The target is a DSBA-like thioredoxin domain-containing protein from Actinomycetota, and the binder is a 74-residue minibinder.

Target sequence: MTENSESTMEPIDVAADHVRGPLTGHLIVEYGDYECPYSRQAYRAIQRVEDGLDPGVRFAFRHFPLTEIHPHALAAAAAAEAAALQGRFWDMHDLLFHRQKALENDDLQRYAAELGLDIAQFDSDRAGAVVLRRIRRDVESGIASGEVLGTPTLFIDGVVHRAGYDAETLMAALTG

Starting binder sequence, the first template: MKISDEEFKELLKEDRELVDKLYKLGRISDEDAEIVKKKLEEAEKNNKGKSDFFALAEAVLAYLIKVYKKKKKQ

Modelled complex:
Amino acid sequence: MTENSESTMEPIDVAADHVRGPLTGHLIVEYGDYECPYSRQAYRAIQRVEDGLDPGVRFAFRHFPLTEIHPHALAAAAAAEAAALQGRFWDMHDLLFHRQKALENDDLQRYAAELGLDIAQFDSDRAGAVVLRRIRRDVESGIASGEVLGTPTLFIDGVVHRAGYDAETLMAALTG
Amino acid sequence: MKISDEEFKELLKEDRELVDKLYKLGRISDEDAEIVKKKLEEAEKNNKGKSDFFALAEAVLAYLIKVYKKKKKQ
Repeated sequence: MTENSESTMEPIDVAADHVRGPLTGHLIVEYGDYECPYSRQAYRAIQRVEDGLDPGVRFAFRHFPLTEIHPHALAAAAAAEAAALQGRFWDMHDLLFHRQKALENDDLQRYAAELGLDIAQFDSDRAGAVVLRRIRRDVESGIASGEVLGTPTLFIDGVVHRAGYDAETLMAALTG
Repeated sequence: MKISDEEFKELLKEDRELVDKLYKLGRISDEDAEIVKKKLEEAEKNNKGKSDFFALAEAVLAYLIKVYKKKKKQ
């Protein structure tokens, strides 16, 4: 068996991870923080890559909320996971990055309402243990990798990507 | 909104297991691992943080990230 000494990322678990895009192909995993402006830049670049490639790219997002410096990051991650329990993870994910300056409790409730979520369930879930465990799993996987030192941290096909995360650099890494 | 005593104890047990895993992987020092585990034992004994277990979880995550980054610098 050949060991890939460059791959330290916890593999995708299809039962737990949030993955979008084609069923096969290159995989980008972002460890990110909804309150981090650089994580938002990576999000935008990844969207351009997703739009620009045929047959596309697989994309997964894992939480790494830098709670010491980003006071709303954990609450935003919890909102995303609460939306996930109602089948709307990616819709909430997009709202949170797109409206990154509005992550207060009332903002998060408004986003849930805009998505047509059951608000009582959303409020209960985002304050609950199931959502907390889900976020903790991602943080654990990031620390365990030894490669996630901040946000964003990108892995391409399981290998940490330390070059730039602008769309051109990502496209080159995926096609080269 | 309120979790049971048993669910709170289980969450704290899971945090202690996480700390042990990260120590065995070399991501945090044995000294820092013991500090966090002691704080979790005190929280369990005193039932502290049960009413706001998200705040406790936030503090634990913040501390683990901090000490992980500290060890990485070494």

The structures are computer models, and the effects on binding are predictions from scoring those modelled interfaces; nothing here is measured.

Step 1 makes the substitution F53Y in helix 3 of the binder. It is predicted to improve binding, so Tyr53 enters the template. In the old model, Phe53 sits against the target's Gly128, Ala129 and Leu132. Tyr53 keeps only Leu132 among these, while the neighboring Phe54 picks up the target's Ala75. The contact list is no longer than before, so it does not explain the gain. The ring is retained and a polar hydroxyl is added, which may suit a site where greasy and charged target residues lie side by side.

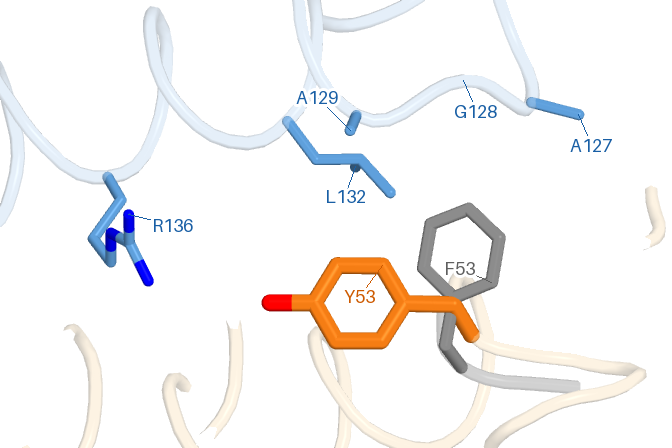
Close-up of F53Y, with the old side chain in gray, the new one in orange and the target's residues, including Ala129, Leu132 and Arg136, in blue. Only one of the repeated predictions is pictured each time, with dashes for its possible hydrogen bonds; a bond that most other predictions lack is treated as absent in the text.

The next step joins two helix 1 substitutions, D15L/L22Y. The pair is expected to hurt binding badly, and the template stays as it is. Asp15 forms a salt bridge with the target's Arg136, whereas Leu15 hardly meets that residue. Leu22 rests on the target's Ile143; Tyr22 gives this up for a hydrogen bond to Glu140. Arg27 of the binder also loses its hydrogen bond to the backbone of Ile143. A lost charge pair and a lost greasy contact could each contribute, and the pair cannot be separated.

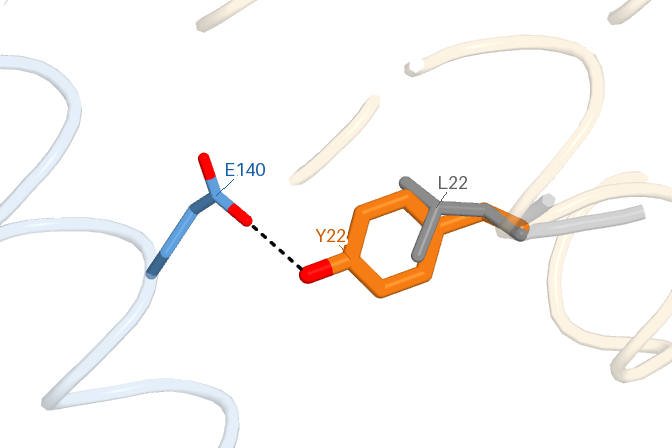
Close-up of L22Y near the target's Glu140, with the old binder laid onto the new pose.

Step 3 tests E10L, also in helix 1. The score barely moves: the substitution is predicted to be harmless, but it is not adopted. Glu10 has only a marginal contact with the target's Arg133, and so does Leu10. Nearby, Glu14 loses some packing against Arg133. A side chain at the rim, with little to hold in either form, probably has little to lose.

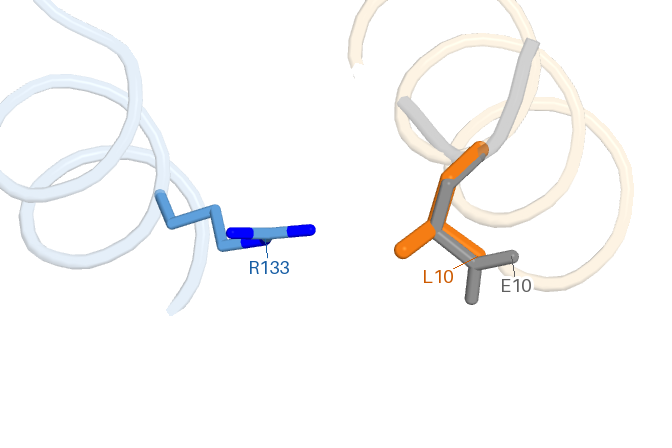
Close-up of E10L beside the target's Arg133.

In Y68F, the substitution removes a single hydroxyl from helix 3. By the score it is neither superior nor inferior to the template, which keeps Tyr68. The tyrosine packs against the target's Ile143, Gly146, Val148 and Leu149, and its side chain hydrogen-bonds to the backbone of Val148. Phe68 loses that bond and the Val148 contact but still covers the other three. The aromatic ring presumably does most of the work here, with the hydroxyl adding little.

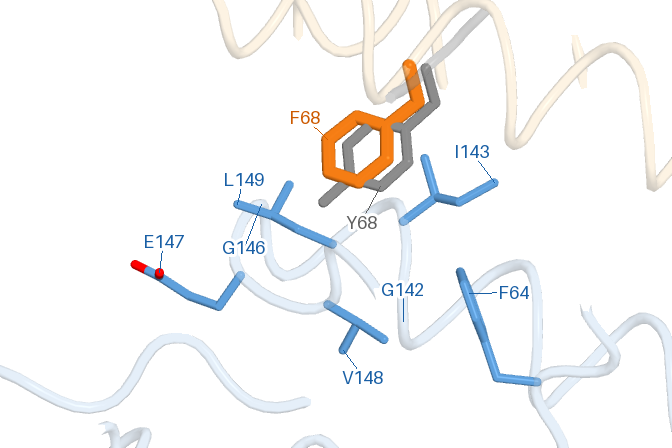
Close-up of Y68F among the target's Ile143, Gly146, Val148 and Leu149.

Step 5 places a charge in helix 3 with L64K. This is predicted to weaken binding greatly, and Leu64 stays. The leucine makes only slight contact with the target's Ile143. Lys64 reaches much more: it packs against Phe64, Val139 and Ile143 and hydrogen-bonds to the backbone of Pro65. Yet the whole binder shifts in the model, and contacts made by Lys21, Leu25 and Arg27 of the binder are lost. A likely reason is that a charged side chain fits poorly among greasy target residues, so the new contacts do not repay the disruption.

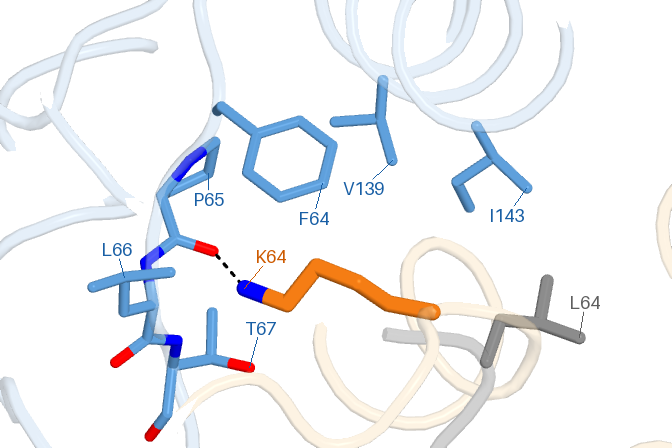
Close-up of L64K with the target's Phe64, Pro65, Val139 and Ile143.

K21D/E58Q changes helix 1 and helix 3 together. The pair is predicted to impair binding, and neither substitution is kept. Lys21 forms a salt bridge with the target's Glu140; Asp21 instead puts a like charge close to it. At the other site, Gln58 retains the contacts of Glu58 with Thr67 and Leu74, and adds a side-chain hydrogen bond to the backbone of Pro71. Repulsion at Glu140 is therefore the more plausible cause, though the pair does not prove it.

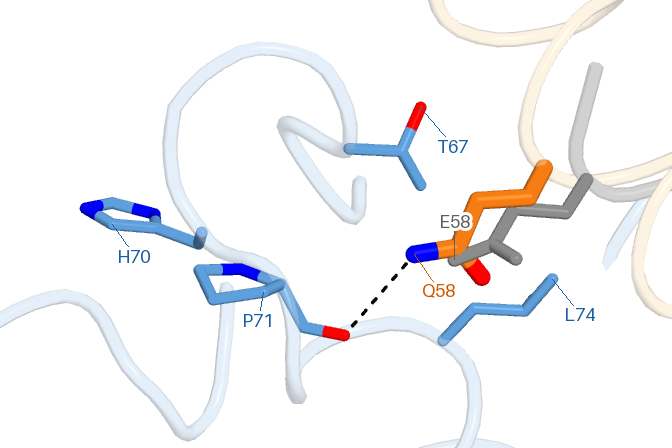
Close-up of E58Q with the target's Thr67, Pro71 and Leu74.

Step 7 pairs E14D in helix 1 with K72Y in helix 3. By the score the result is far inferior, and the template is unchanged. Glu14 forms salt bridges with both Arg133 and Arg136 of the target, while the shorter Asp14 holds only Arg133. Lys72 hydrogen-bonds to the backbone of Gly146 and packs on Leu149; Tyr72 keeps only the packing. The shorter acid may be unable to serve both arginines, but this step alone cannot say which substitution does the damage.

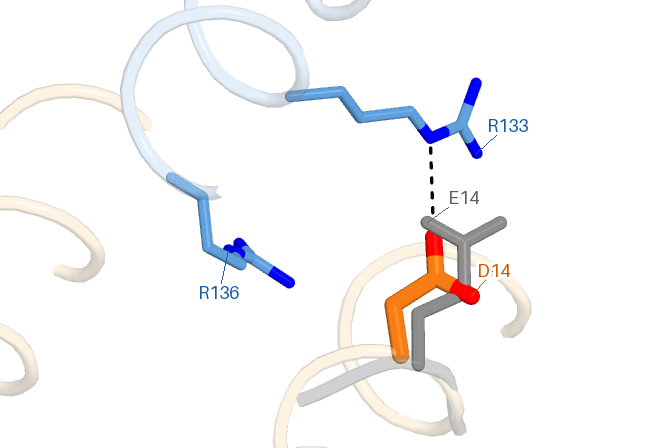
Close-up of E14D with the target's Arg133 and Arg136.

L11W/D15E alters two neighboring contact sites on helix 1. Together these substitutions are expected neither to help nor to hurt, and both are left out. Leu11 lies against the target's Ala129 and Arg133; Trp11 moves its contacts to Arg133 and Arg136. Glu15 preserves the salt bridge that Asp15 makes with Arg136 and also packs on that arginine. Keeping the negative charge at 15 probably helps the pair hold level, although a hidden gain and loss could also cancel.

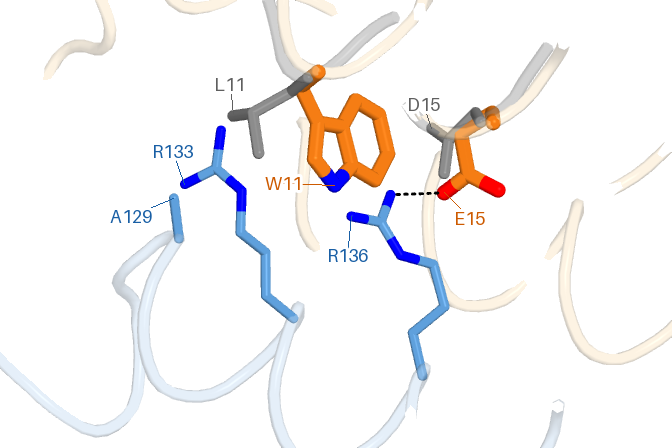
Close-up of L11W and D15E with the target's Ala129, Arg133 and Arg136.

Step 9 returns to position 14 with E14W. The substitution is predicted to be very harmful, and Glu14 remains. Trp14 still packs against the target's Arg133 and Arg136, but both salt bridges are gone. Size evidently does not replace charge in this model: facing two positive residues, the template's acid has an attraction that a neutral ring lacks.

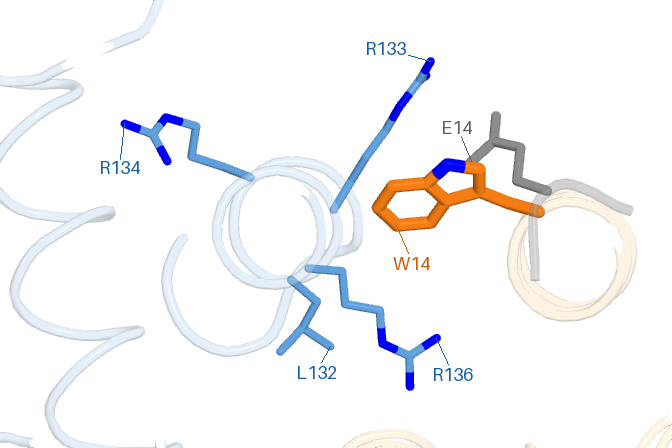
Close-up of E14W with the target's Arg133 and Arg136.

A57L/A62G brings two substitutions to helix 3. The combination is predicted to strengthen binding, and both Leu57 and Gly62 join Tyr53 in the template. Ala57 only grazes the target's Leu132, whereas Leu57 packs on Leu132 and Arg136. Ala62 has a faint contact with Thr67; at Gly62 the binder's backbone hydrogen-bonds to that residue. The larger greasy side chain at 57 and the closer backbone at 62 are both reasonable sources of the gain, but they are not tested apart.

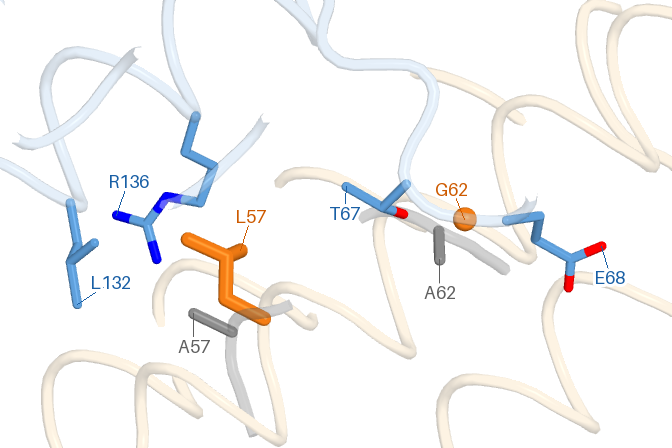
Close-up of A57L and A62G with the target's Thr67, Leu132 and Arg136.

Step 11 revisits position 53 with Y53E. It is predicted to weaken binding severely, so Tyr53 stays. In the current template, Tyr53 packs on the target's Leu132 and hydrogen-bonds to Arg136. Glu53 still touches Leu132 but shows no contact with Arg136, despite its opposite charge. Farther along helix 3, Ile65, Tyr68 and Lys69 each lose a contact as well. The loss of the aromatic ring, with a charge left against a leucine, is a plausible cause.

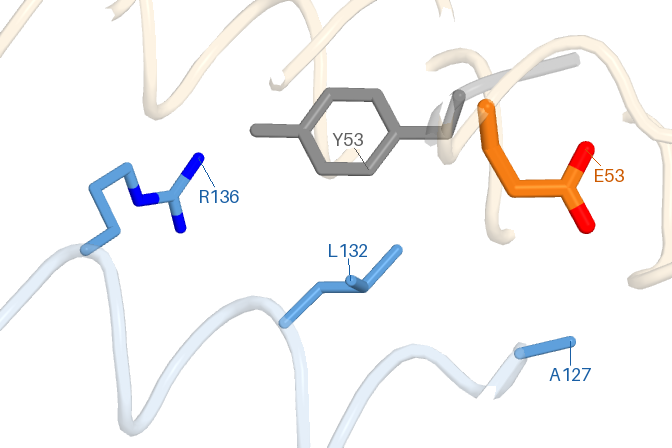
Close-up of Y53E with the target's Leu132 and Arg136.

With K72L, the substitution falls near the end of helix 3. It is predicted to be harmless, though with no gain to justify adopting it. Lys72 hydrogen-bonds to the backbone of the target's Gly146 and packs on Leu149; Leu72 keeps only the second contact. The hydrogen bond appears to be worth little here, perhaps because the packing survives. This also makes E14D the stronger suspect in the earlier E14D/K72Y pair, without settling the matter.

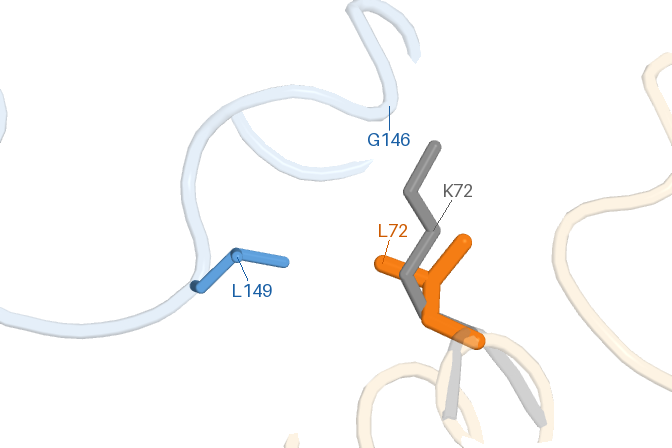
Close-up of K72L with the target's Gly146 and Leu149.

Step 13 combines L25M in helix 1 with Y63F in helix 3. The score stays about level, and the template keeps Leu25 and Tyr63. Met25 packs on the target's Ala144 just as Leu25 does. Position 63 has no steady contact with the target in either form. Swapping one greasy side chain for another of similar size seems to leave the interface much as it was.

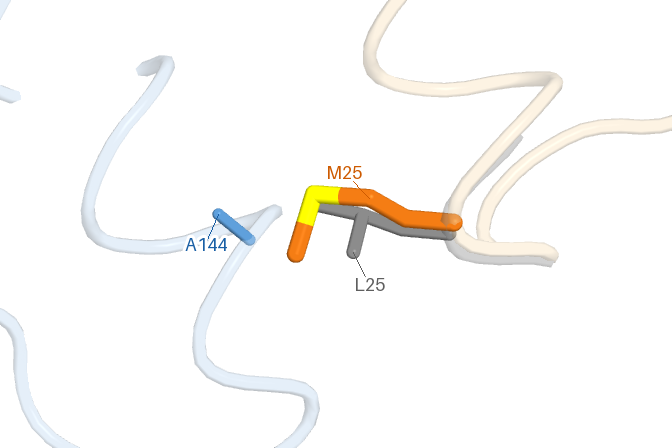
Close-up of L25M beside the target's Ala144.

M1K changes the loop at the start of the binder. No real effect on binding is predicted, and Met1 is retained. Met1 packs on the target's Ser124, while Lys1 has no steady contact at all. That this contact can vanish at no visible cost suggests that it contributes little.

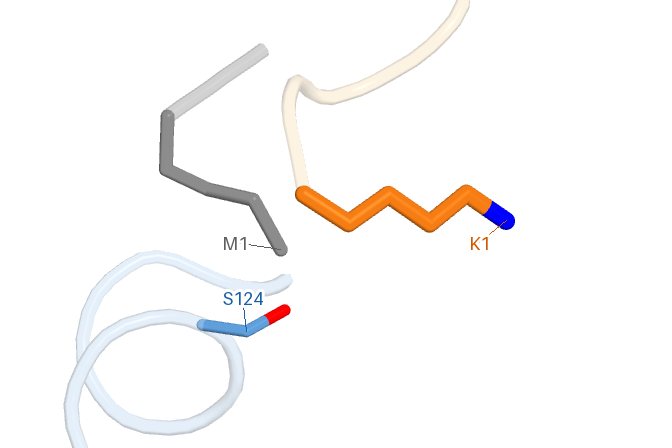
Close-up of M1K near the target's Ser124, with the old binder laid onto the new pose.

Step 15 joins D15N in helix 1 to L57W in helix 3. Binding is predicted to be strongly impaired, and both template residues stay. Asn15 replaces the salt bridge to the target's Arg136 with a hydrogen bond. Trp57 keeps Arg136 but loses Leu132, and Tyr53 loses its own hydrogen bond to Arg136. The missing charge and the bulkier ring are both candidates, and the contacts cannot divide the blame.

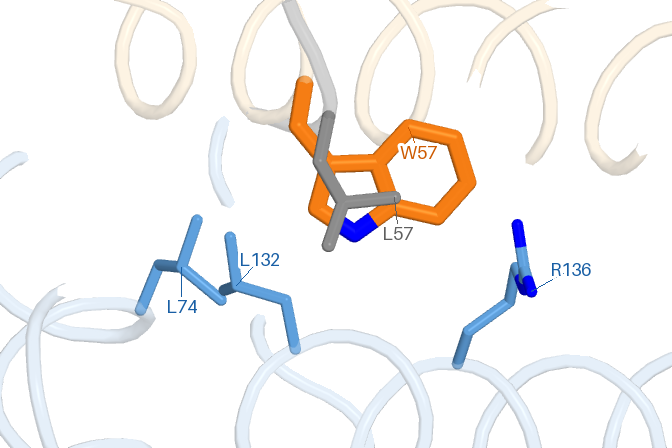
Close-up of L57W with the target's Leu132 and Arg136.

E7D shortens an acidic side chain in helix 1. It is expected to make no appreciable difference, and Glu7 stays. Glu7 packs on the target's Ala129; Asp7 has no steady contact with the target. A small alanine offers an acid nothing to pair with, which may be why losing the contact costs so little.

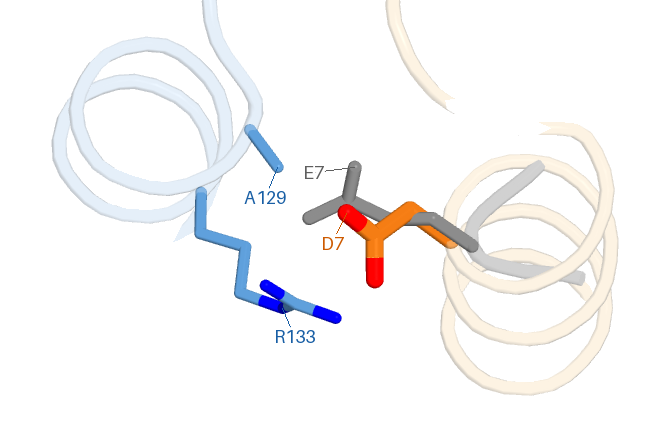
Close-up of E7D with the target's Ala129 and Arg133.

Step 17 couples R27Y, in the loop after helix 1, with E58I in helix 3. The pair is inferior by the score, and the template is not altered. Arg27 hydrogen-bonds through its side chain to the backbone of Ile143 and Ala144 and packs there and on Gly146. Tyr27 keeps the packing but neither hydrogen bond. Ile58 retains the contacts of Glu58 with Thr67 and Leu74. The lost hydrogen bonds at 27 are thus the likelier cause, with E58I not excluded.

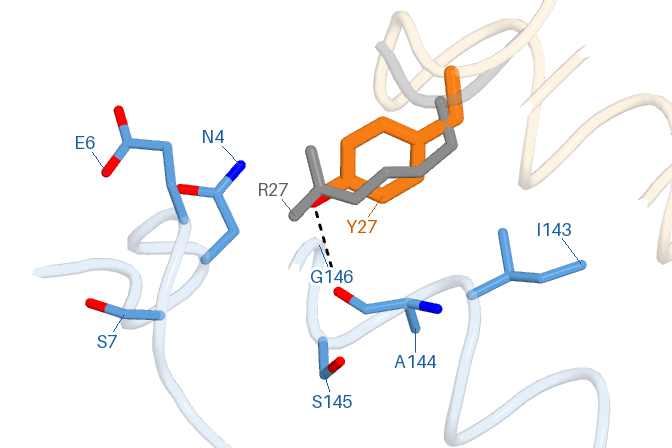
Close-up of R27Y with the target's Ile143, Ala144 and Gly146.

F54L exchanges an aromatic side chain in helix 3 for a smaller greasy one. The predicted effect is close to nil, and Phe54 remains. Phe54 packs on the target's Leu74, Ala75 and Leu132; Leu54 gives up only Ala75. Greasy character, more than an aromatic ring, seems to be what this spot needs.

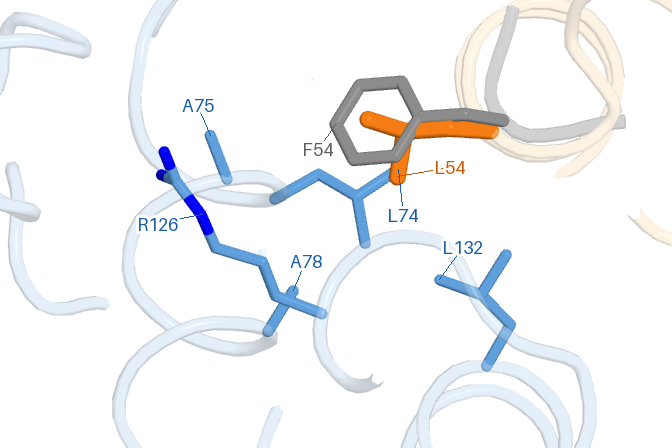
Close-up of F54L with the target's Leu74, Ala75 and Leu132.

The best design by prediction is therefore the starting binder with F53Y, A57L and A62G, and it scores far better than the start.

Final binder sequence: MKISDEEFKELLKEDRELVDKLYKLGRISDEDAEIVKKKLEEAEKNNKGKSDYFALLEAVLGYLIKVYKKKKKQ

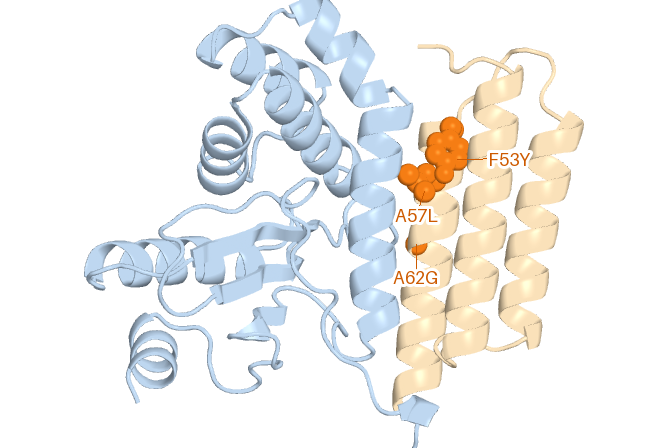
The whole final complex, with the target in pale blue, the binder in pale orange and the side chains that differ from the start as orange spheres.

Overall, the predictions favor a binder that lays two helices on this target and matches each part of its surface. Along helix 1, acids suit the target's Arg133 and Arg136: glutamate at 14, where tryptophan fares far worse, and a negative charge at 15, though the losses there came in pairs. Lysine at 21 suits Glu140, and an acid there looks unwise, again from a paired test. Arginine at 27 is favored for its hydrogen bonds to the target's backbone, with the same caution.

On helix 3, position 53 favors tyrosine over phenylalanine, and glutamate is best avoided. Leucine at 57 and glycine at 62 are favored as a pair, while tryptophan at 57 is doubtful. Positions 54 and 68 call for greasy contact, which leucine or phenylalanine supplies at 54 and either tyrosine or phenylalanine at 68. Lysine at 64 is to be avoided. Positions 1, 7, 10 and 72 tolerate the single changes tried, so they offer room for other needs. The broader lesson is that a longer list of contacts does not guarantee a better prediction: charge and greasiness must also match the target residues they meet.